Researcher: A lone tryptophan marks the binding site of our target, an Inhibitor I9 domain-containing protein.

The target sequence is: MKPATLLFGALALIPSALAVGQTKSAIVWFEDPSTPDSVINEAKNSIIAAGGKITHVYNIIKGFAVVAPETALASVQALGDGHSIRVEEDEVVSINDGM

The starting minibinder, 94 residues long, is: SMMKRLVTRLRNAVRGFLPNVKISKRAKRLFAHAPDIIEKIVDDKSLSVEEKKEKIRKVLDELDDLLKETEQYKNNPNYKEIAEVVKEMRVLVQ

Co-folded model of the target and the binder:
């Protein structure tokens, strides 16, 4: 009995591990102006615990910039479910043709 | 007030700037929120004058960082107006 097919199938699922390893630049911020600092700090700590880095803590918004694995961003989104948390991946807005 | 007039100028310059440039979503969001947060600080009755100045100085520091990040647009008229308003606001809160 040779499970070679099952082993190959398991290797084919590795794309999930590659996606977990992908690092994204993003901002994490709370729309609710009454969000306590403790909630903001918990979100920062969740990012750090999941292997991310806080690159800047903003004064313009209740939020911070991160460089973090995509899974860390998903986890912090779930953490902030009751606090109007937003996660926005940092990318160049390149829509010339509409404007 | 002078600060409120500067907030209006900042808001107008940002509204003219953002549709015409290719910058990150993060930078666009930060530019877009800056006039509103400054106005909120100005209007916050729970803050002393010195607390308002300190908070606004921190926002202006972040706006200066955004201007440096987007300096490829330094000749854009709205960019120049944003930079001028930031300079005038800093005089008021120094």
């Amino acid at each position: 009995m040779k499970p070679a097919t099952l082993l190959f199938g398991a290797l084919a699922l590795i794309p999930s591990a590659l996606a977990v390893g992908q690092t994204k630049s993003a901002i994490v911020w709370f729309e609710d102006p009454s969000t306590p600092d403790s909630v903001i700090n918990e979100a920062k700590n969740s990012i750090i615990a999941a292997g991310g880095k806080i690159t800047h803590v903003y004064n313009i918004i209740k939020g911070f910039a991160v460089v973090a694995p995509e899974t860390a961003l998903a986890s912090v989104q779930a953490l902030g479910d009751g606090h109007s948390i937003r996660v926005e991946e940092d990318e160049v807005v390149s829509i010339n043709d509409g404007m | 007030s002078m600060m409120k007039r500067l907030v209006t100028r900042l808001r107008n310059a940002v509204r003219g700037f953002l549709p015409n440039v290719k910058i990150s979503k993060r930078a666009k969001r930060l530019f877009a929120h800056a006039p509103d947060i400054i106005e909120k600080i100005v209007d916050d009755k729970s803050l002393s004058v010195e607390e308002k100045k300190e908070k606004i100085r921190k926002v202006l520091d972040e706006l200066d960082d955004l201007l440096k990040e987007t300096e490829q647009y330094k000749n854009n008229p709205n960019y120049k107006e944003i930079a001028e308003v930031v300079k005038e606001m800093r005089v008021l809160v120094q």

Modeller: All structures and outcomes here are computed, not measured. Each step is compared with the reference, the best design so far.

Researcher: Which way does K22M/K25R/L30W shift affinity?

Modeller: Downward, by prediction. Binder Lys22 grazes the target, Lys25 pairs backbones with target Glu91, and Leu30 rests on target Tyr58, Ile60 and Ile61. Tryptophan may crowd that patch, but the variant has no reliable placement and no edit is isolated.

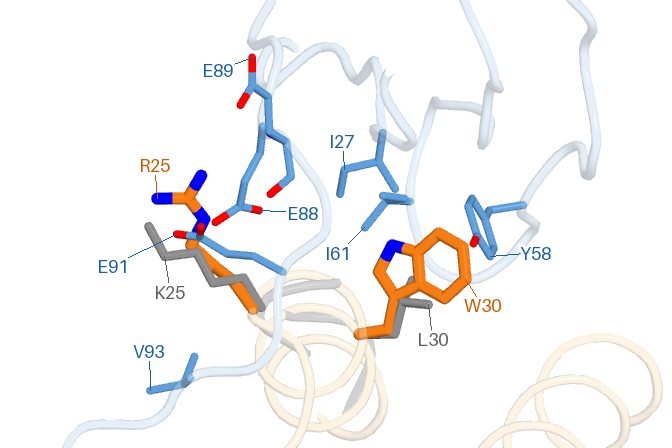
L30W and K25R overlaid on the earlier pose near target Tyr58, Ile61 and Glu91, with old side chains gray, new ones orange and target residues blue. Here and below, any dashes link polar atoms that lie close in one sampled model; a bond that most other predictions lack is treated as absent in the text.

Researcher: Does K25Y weaken or strengthen binding?

Modeller: It weakens predicted binding. Binder Lys25 lies against target Glu88, Glu91 and Val93, an acidic neighbourhood that plausibly suits lysine better. Where tyrosine would sit is uncertain.

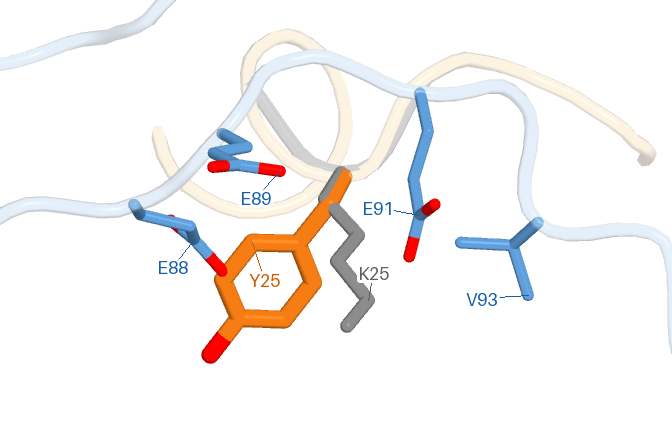
K25Y overlaid on the earlier pose near target Glu88, Glu91 and Val93.

Researcher: Would R26M/L30F/V59L make binding worse or better?

Modeller: Worse, as modelled, with no dependable bound structure. Methionine cannot keep binder Arg26's salt bridge to target Asp90, while binder Leu30 and Val59, both touching target Ile60, grow bulkier. Any of these could contribute.

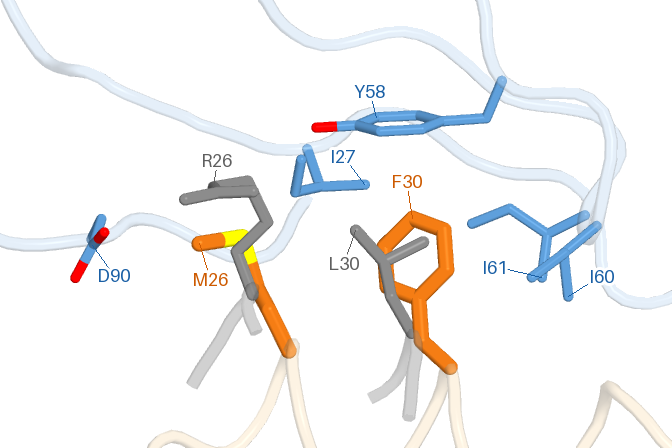
L30F and R26M beside target Ile27, Ile60 and Asp90.

Researcher: What is the expected effect of E62H?

Modeller: It is expected to diminish binding greatly. Binder Glu62, on helix 3, hydrogen-bonds to target His56 and Asn59 and to the backbone of Asn59 and Ile60. Histidine probably cannot reproduce that carboxylate network, though its placement is unresolved.

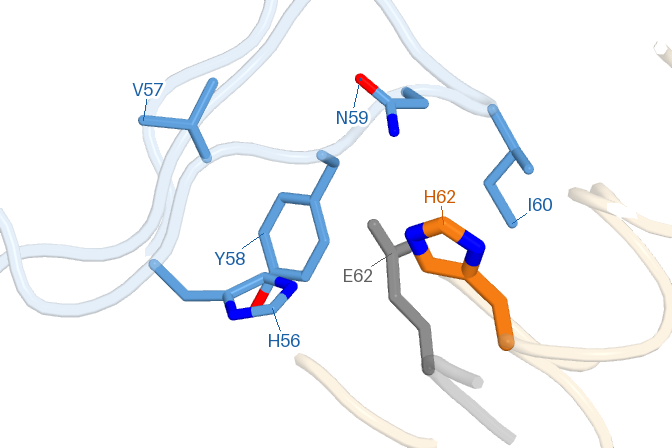
E62H beside target His56, Asn59 and Ile60.

Researcher: What's the verdict on L30T?

Modeller: Favorable: stronger predicted binding, so this becomes the reference. On helix 2, binder Thr30 keeps target Ile60 but leaves Tyr58 and Ile61. The binder resettles: its Lys25 and Arg26 reach target Trp29, and Lys25 gains a salt bridge to target Glu31 as Arg26 loses its bridge to Asp90. The benefit may come from this rearrangement.

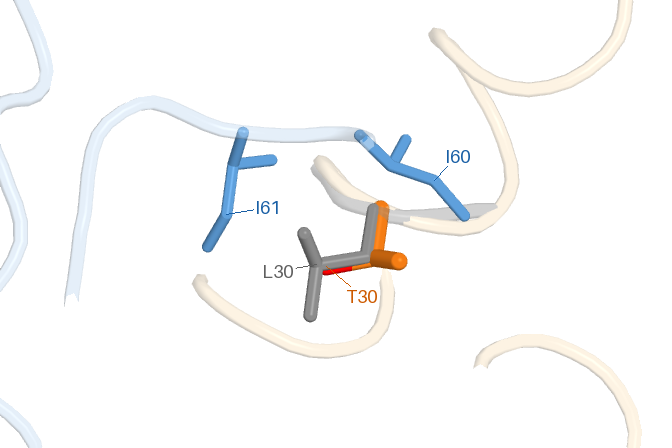
L30T near target Ile60 and Ile61, with the old binder overlaid on the new pose.

Researcher: Which way does R26V/K58H/E62R move affinity?

Modeller: Sharply downward, by prediction, with no clear docking. Binder Lys58 only brushes target Asn59, but Arg26 now bridges to target Glu88. Losing that bridge and reversing binder Glu62's charge are both plausible costs.

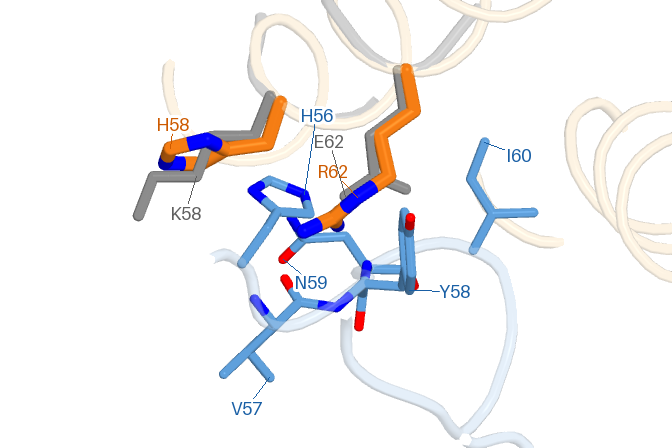
E62R and K58H overlaid on the earlier pose near target His56 and Asn59.

Researcher: Does S24N/R26E/H33I strengthen or weaken binding?

Modeller: It greatly weakens predicted binding. Binder Ser24 and His33 make only glancing contact, whereas R26E puts an acid where arginine pairs with target Glu88. Repulsion is a reasonable guess, without a trustworthy structure to support it.

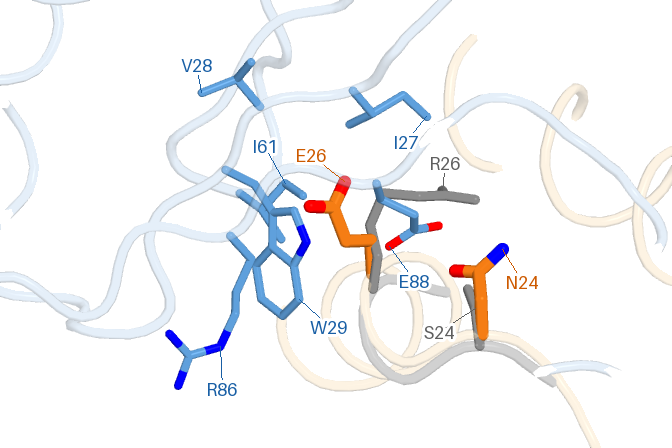
R26E and S24N overlaid on the earlier pose near target Trp29 and Glu88.

Researcher: Would R29I/T30L/I37Y bind better or worse?

Modeller: Neither, as modelled, so the reference stays. Binder Ile29 gives up arginine's salt bridge to target Glu31 and lies against Trp29 and Glu88. Binder Leu30 regains target Tyr58 and Ile61, and Tyr37 hydrogen-bonds to target Asn59's backbone. As the binder moves, gains and losses seem to cancel.

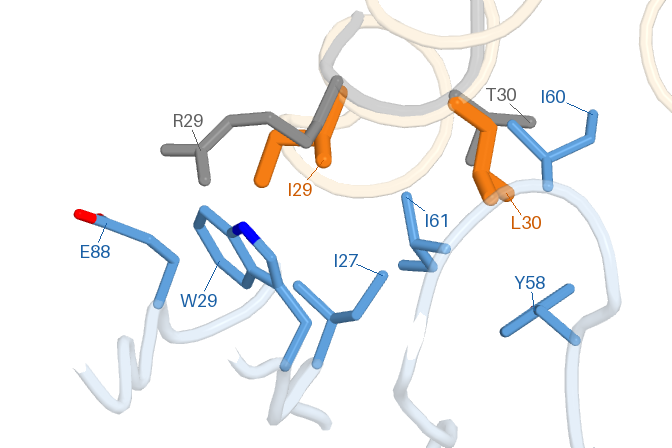
R29I and T30L near target Trp29, Tyr58 and Ile61, with the old binder overlaid on the new pose.

Researcher: What should I expect from V59F?

Modeller: Expect diminished binding. Binder Phe59 keeps valine's contact with target Ile60 and adds Asn59, but neighbouring binder Glu62 loses its hydrogen bond to target His56. The ring may disturb a polar contact worth more than the added packing.

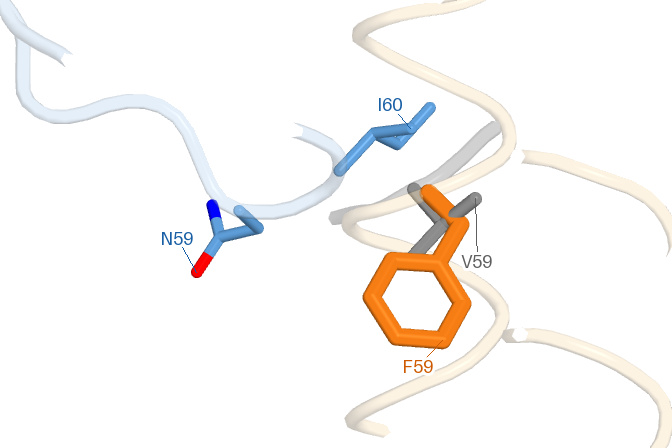
V59F beside target Asn59 and Ile60.

Researcher: What's the verdict on K25R/H33N/I37K?

Modeller: Unfavorable: much weaker predicted binding, with no settled placement. Binder Lys25 engages target Trp29 and Glu31, His33 skims target Ile60 and Ile61, and Ile37 covers that same Ile60. A charge beside this hydrophobic patch may be costly, though the edits cannot be separated.

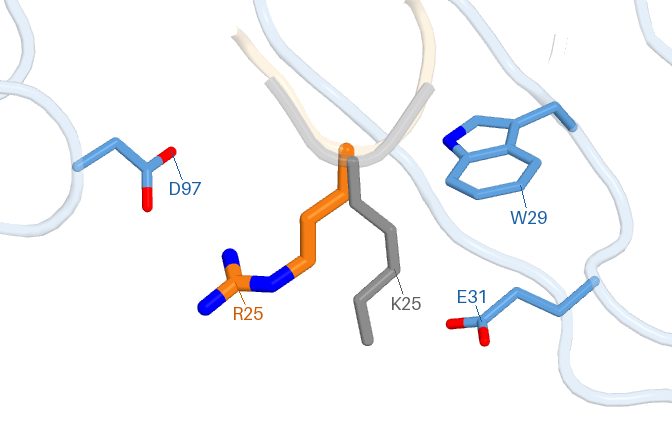
K25R overlaid on the earlier pose near target Trp29 and Glu31.

Researcher: In which direction does R26K shift affinity?

Modeller: Steeply downward, by prediction. Binder Arg26 lies across target Ile27, Trp29 and Ile61 while bridging to Glu88. Lysine keeps the charge yet finds no convincing fit, suggesting that arginine's flat, hydrogen-bonding guanidinium group matters.

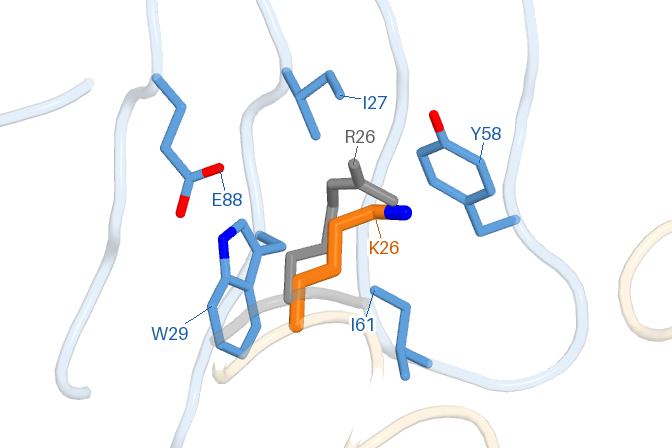
R26K beside target Ile27, Trp29 and Glu88.

Researcher: Does K25R/T30L/E62D weaken or strengthen binding?

Modeller: It greatly weakens modelled binding. Aspartate may be too short for binder Glu62's hydrogen bonds. However, binder Lys25, by target Glu31, and Thr30, by target Ile60, change too, and the resulting geometry is uncertain.

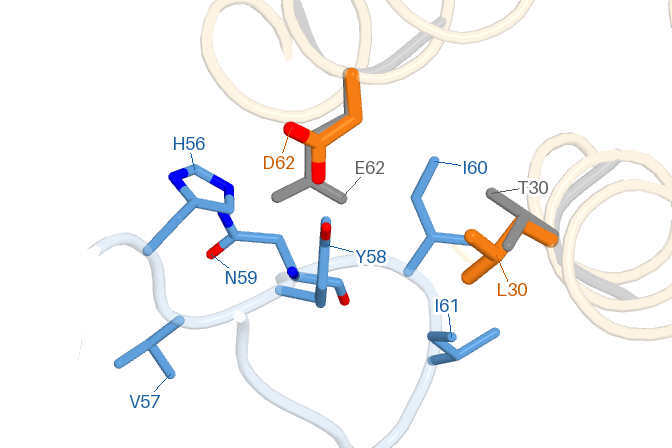
E62D and T30L overlaid on the earlier pose near target His56, Asn59 and Ile60.

Researcher: Would R29I/T30L/I37A make binding worse or better?

Modeller: Better, by prediction, and all three edits carry forward. The binder repositions, its Ile29 meeting target Ile27, Trp29 and Glu88, and its Leu30 spanning target Ile27, Tyr58, Ile60 and Ile61. Binder Ala37 still touches target Ile60. Only position 37 differs from R29I/T30L/I37Y, so alanine beats tyrosine here, perhaps by letting the helix sit closer.

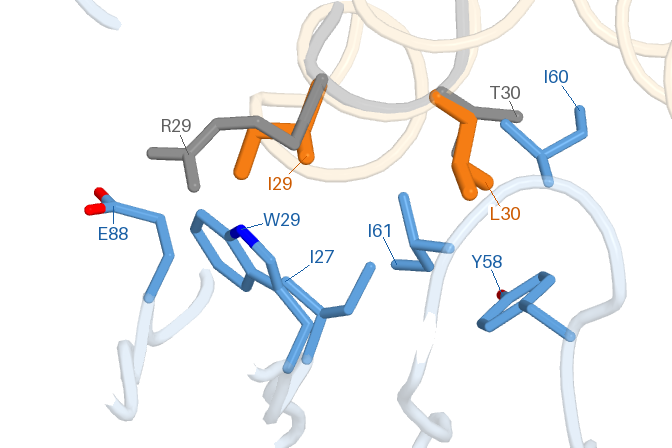
R29I and T30L near target Ile27, Trp29 and Tyr58, with the old binder overlaid on the new pose.

Researcher: What is the expected effect of I29S/L30I/A37L?

Modeller: Binding is expected to fall steeply. Binder Ser29 retains only target Trp29, Ile30 loses target Ile27, and Leu37 stays on target Ile60. The binder slides, and its Lys58 and Val59 leave target Asn59. Thinner hydrophobic coverage and added bulk at 37 may both contribute.

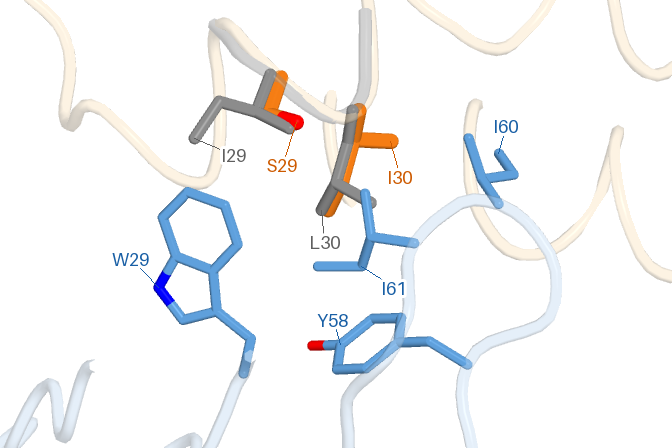
L30I and I29S near target Trp29, Tyr58 and Ile60, with the old binder overlaid on the new pose.

Researcher: What's the verdict on N20S/K22A/K28F?

Modeller: Favorable: stronger predicted binding, making this the reference. None of the replaced residues holds a steady target contact. Now binder Phe28 rests on target Val93 and Ile95, Ser20 and Ala22 brush the same stretch, and binder Ile23 and Lys25 pair backbones with target Val93 and Glu91. The ring plausibly steadies this segment, but its share is not isolated.

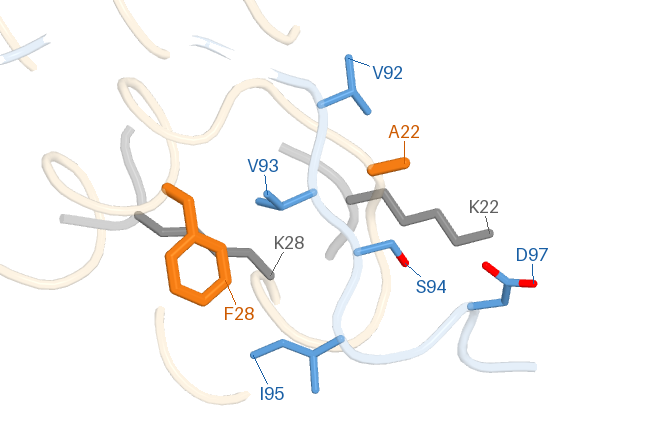
K22A and K28F beside target Val92, Val93 and Ile95.

Researcher: Which way does I23N/L30F/A37G shift affinity?

Modeller: Far downward, as computed. In a changed orientation, binder Asn23 and Lys25 lack those backbone bonds, Phe30 misses target Ile27, and Gly37 scarcely reaches target Ile60. Both backbone pairing and packing appear to suffer.

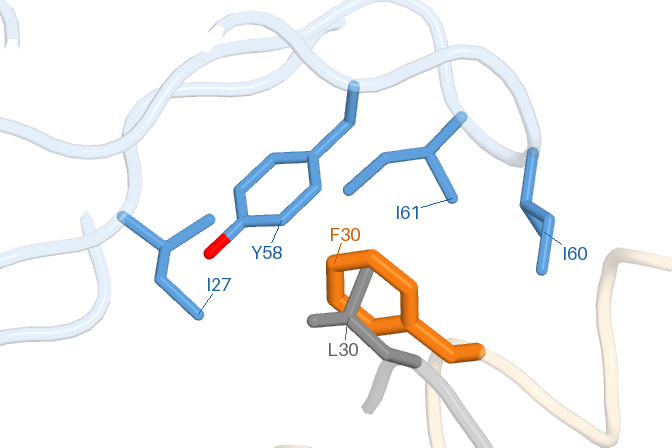
L30F beside target Ile27, Tyr58, Ile60 and Ile61.

Researcher: Does P19Y/V59Q/E62Y strengthen or weaken binding?

Modeller: It greatly weakens predicted binding, leaving no credible arrangement. Binder Pro19 only grazes target Ile95 and Asn96, but Val59 and Glu62 sit against target Asn59 and Ile60. Losing the carboxylate is a likely cost, as with E62H.

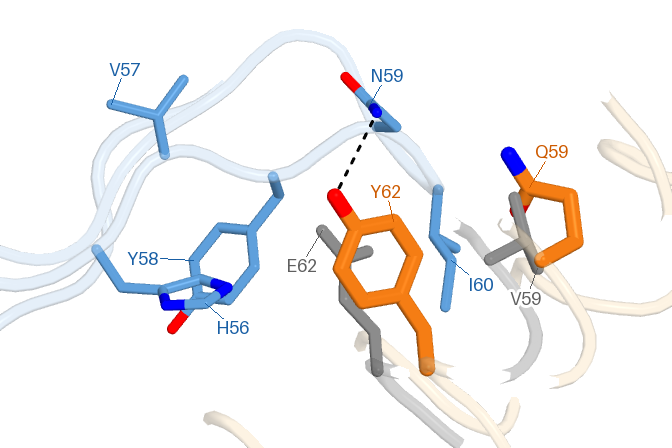
E62Y and V59Q beside target His56, Asn59 and Ile60.

Researcher: Which design ranks best overall?

Modeller: The one carrying N20S/K22A/K28F/R29I/I37A, with position 30 back at leucine. Its predicted binding is far better than the start's, and its interface is modelled with confidence.

Its sequence is: SMMKRLVTRLRNAVRGFLPSVAISKRAFILFAHAPDAIEKIVDDKSLSVEEKKEKIRKVLDELDDLLKETEQYKNNPNYKEIAEVVKEMRVLVQ

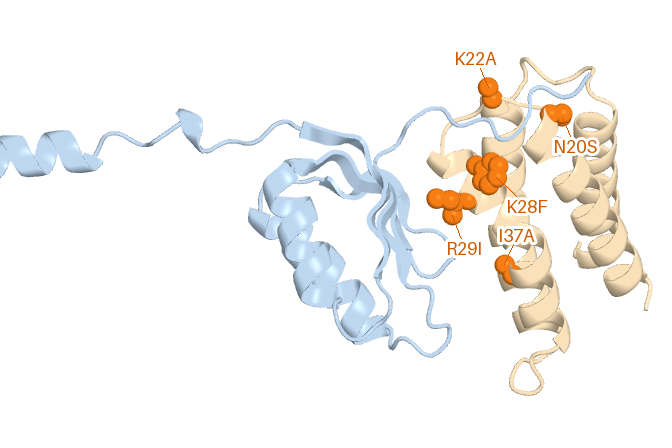
The final complex, with the target pale blue, the binder pale orange and side chains differing from the start as orange spheres.

Researcher: What does this target want from a binder?

Modeller: The predictions favor two polar anchors: binder Glu62, hydrogen-bonding to target His56, Asn59 and Ile60, and binder Arg26, which ends up bridging to target Asp90. They also favor binder Lys25 beside target Glu88 and Glu91, with backbone pairing from binder Ile23 and Lys25.

Around these, they favor a fitted hydrophobic face: binder Phe28 on target Val93 and Ile95, Ile29 on target Trp29, and Leu30, a small Ala37 and Val59 around target Ile60. Several of these are supported only in combination, and threonine outranks leucine at 30 in the starting background.

On the binder, they disfavor replacing Glu62 or Arg26, even with lysine at 26, and placing aromatic rings at 25 or 59. Every variant with a ring at 30 also ranks lower, though always alongside other edits.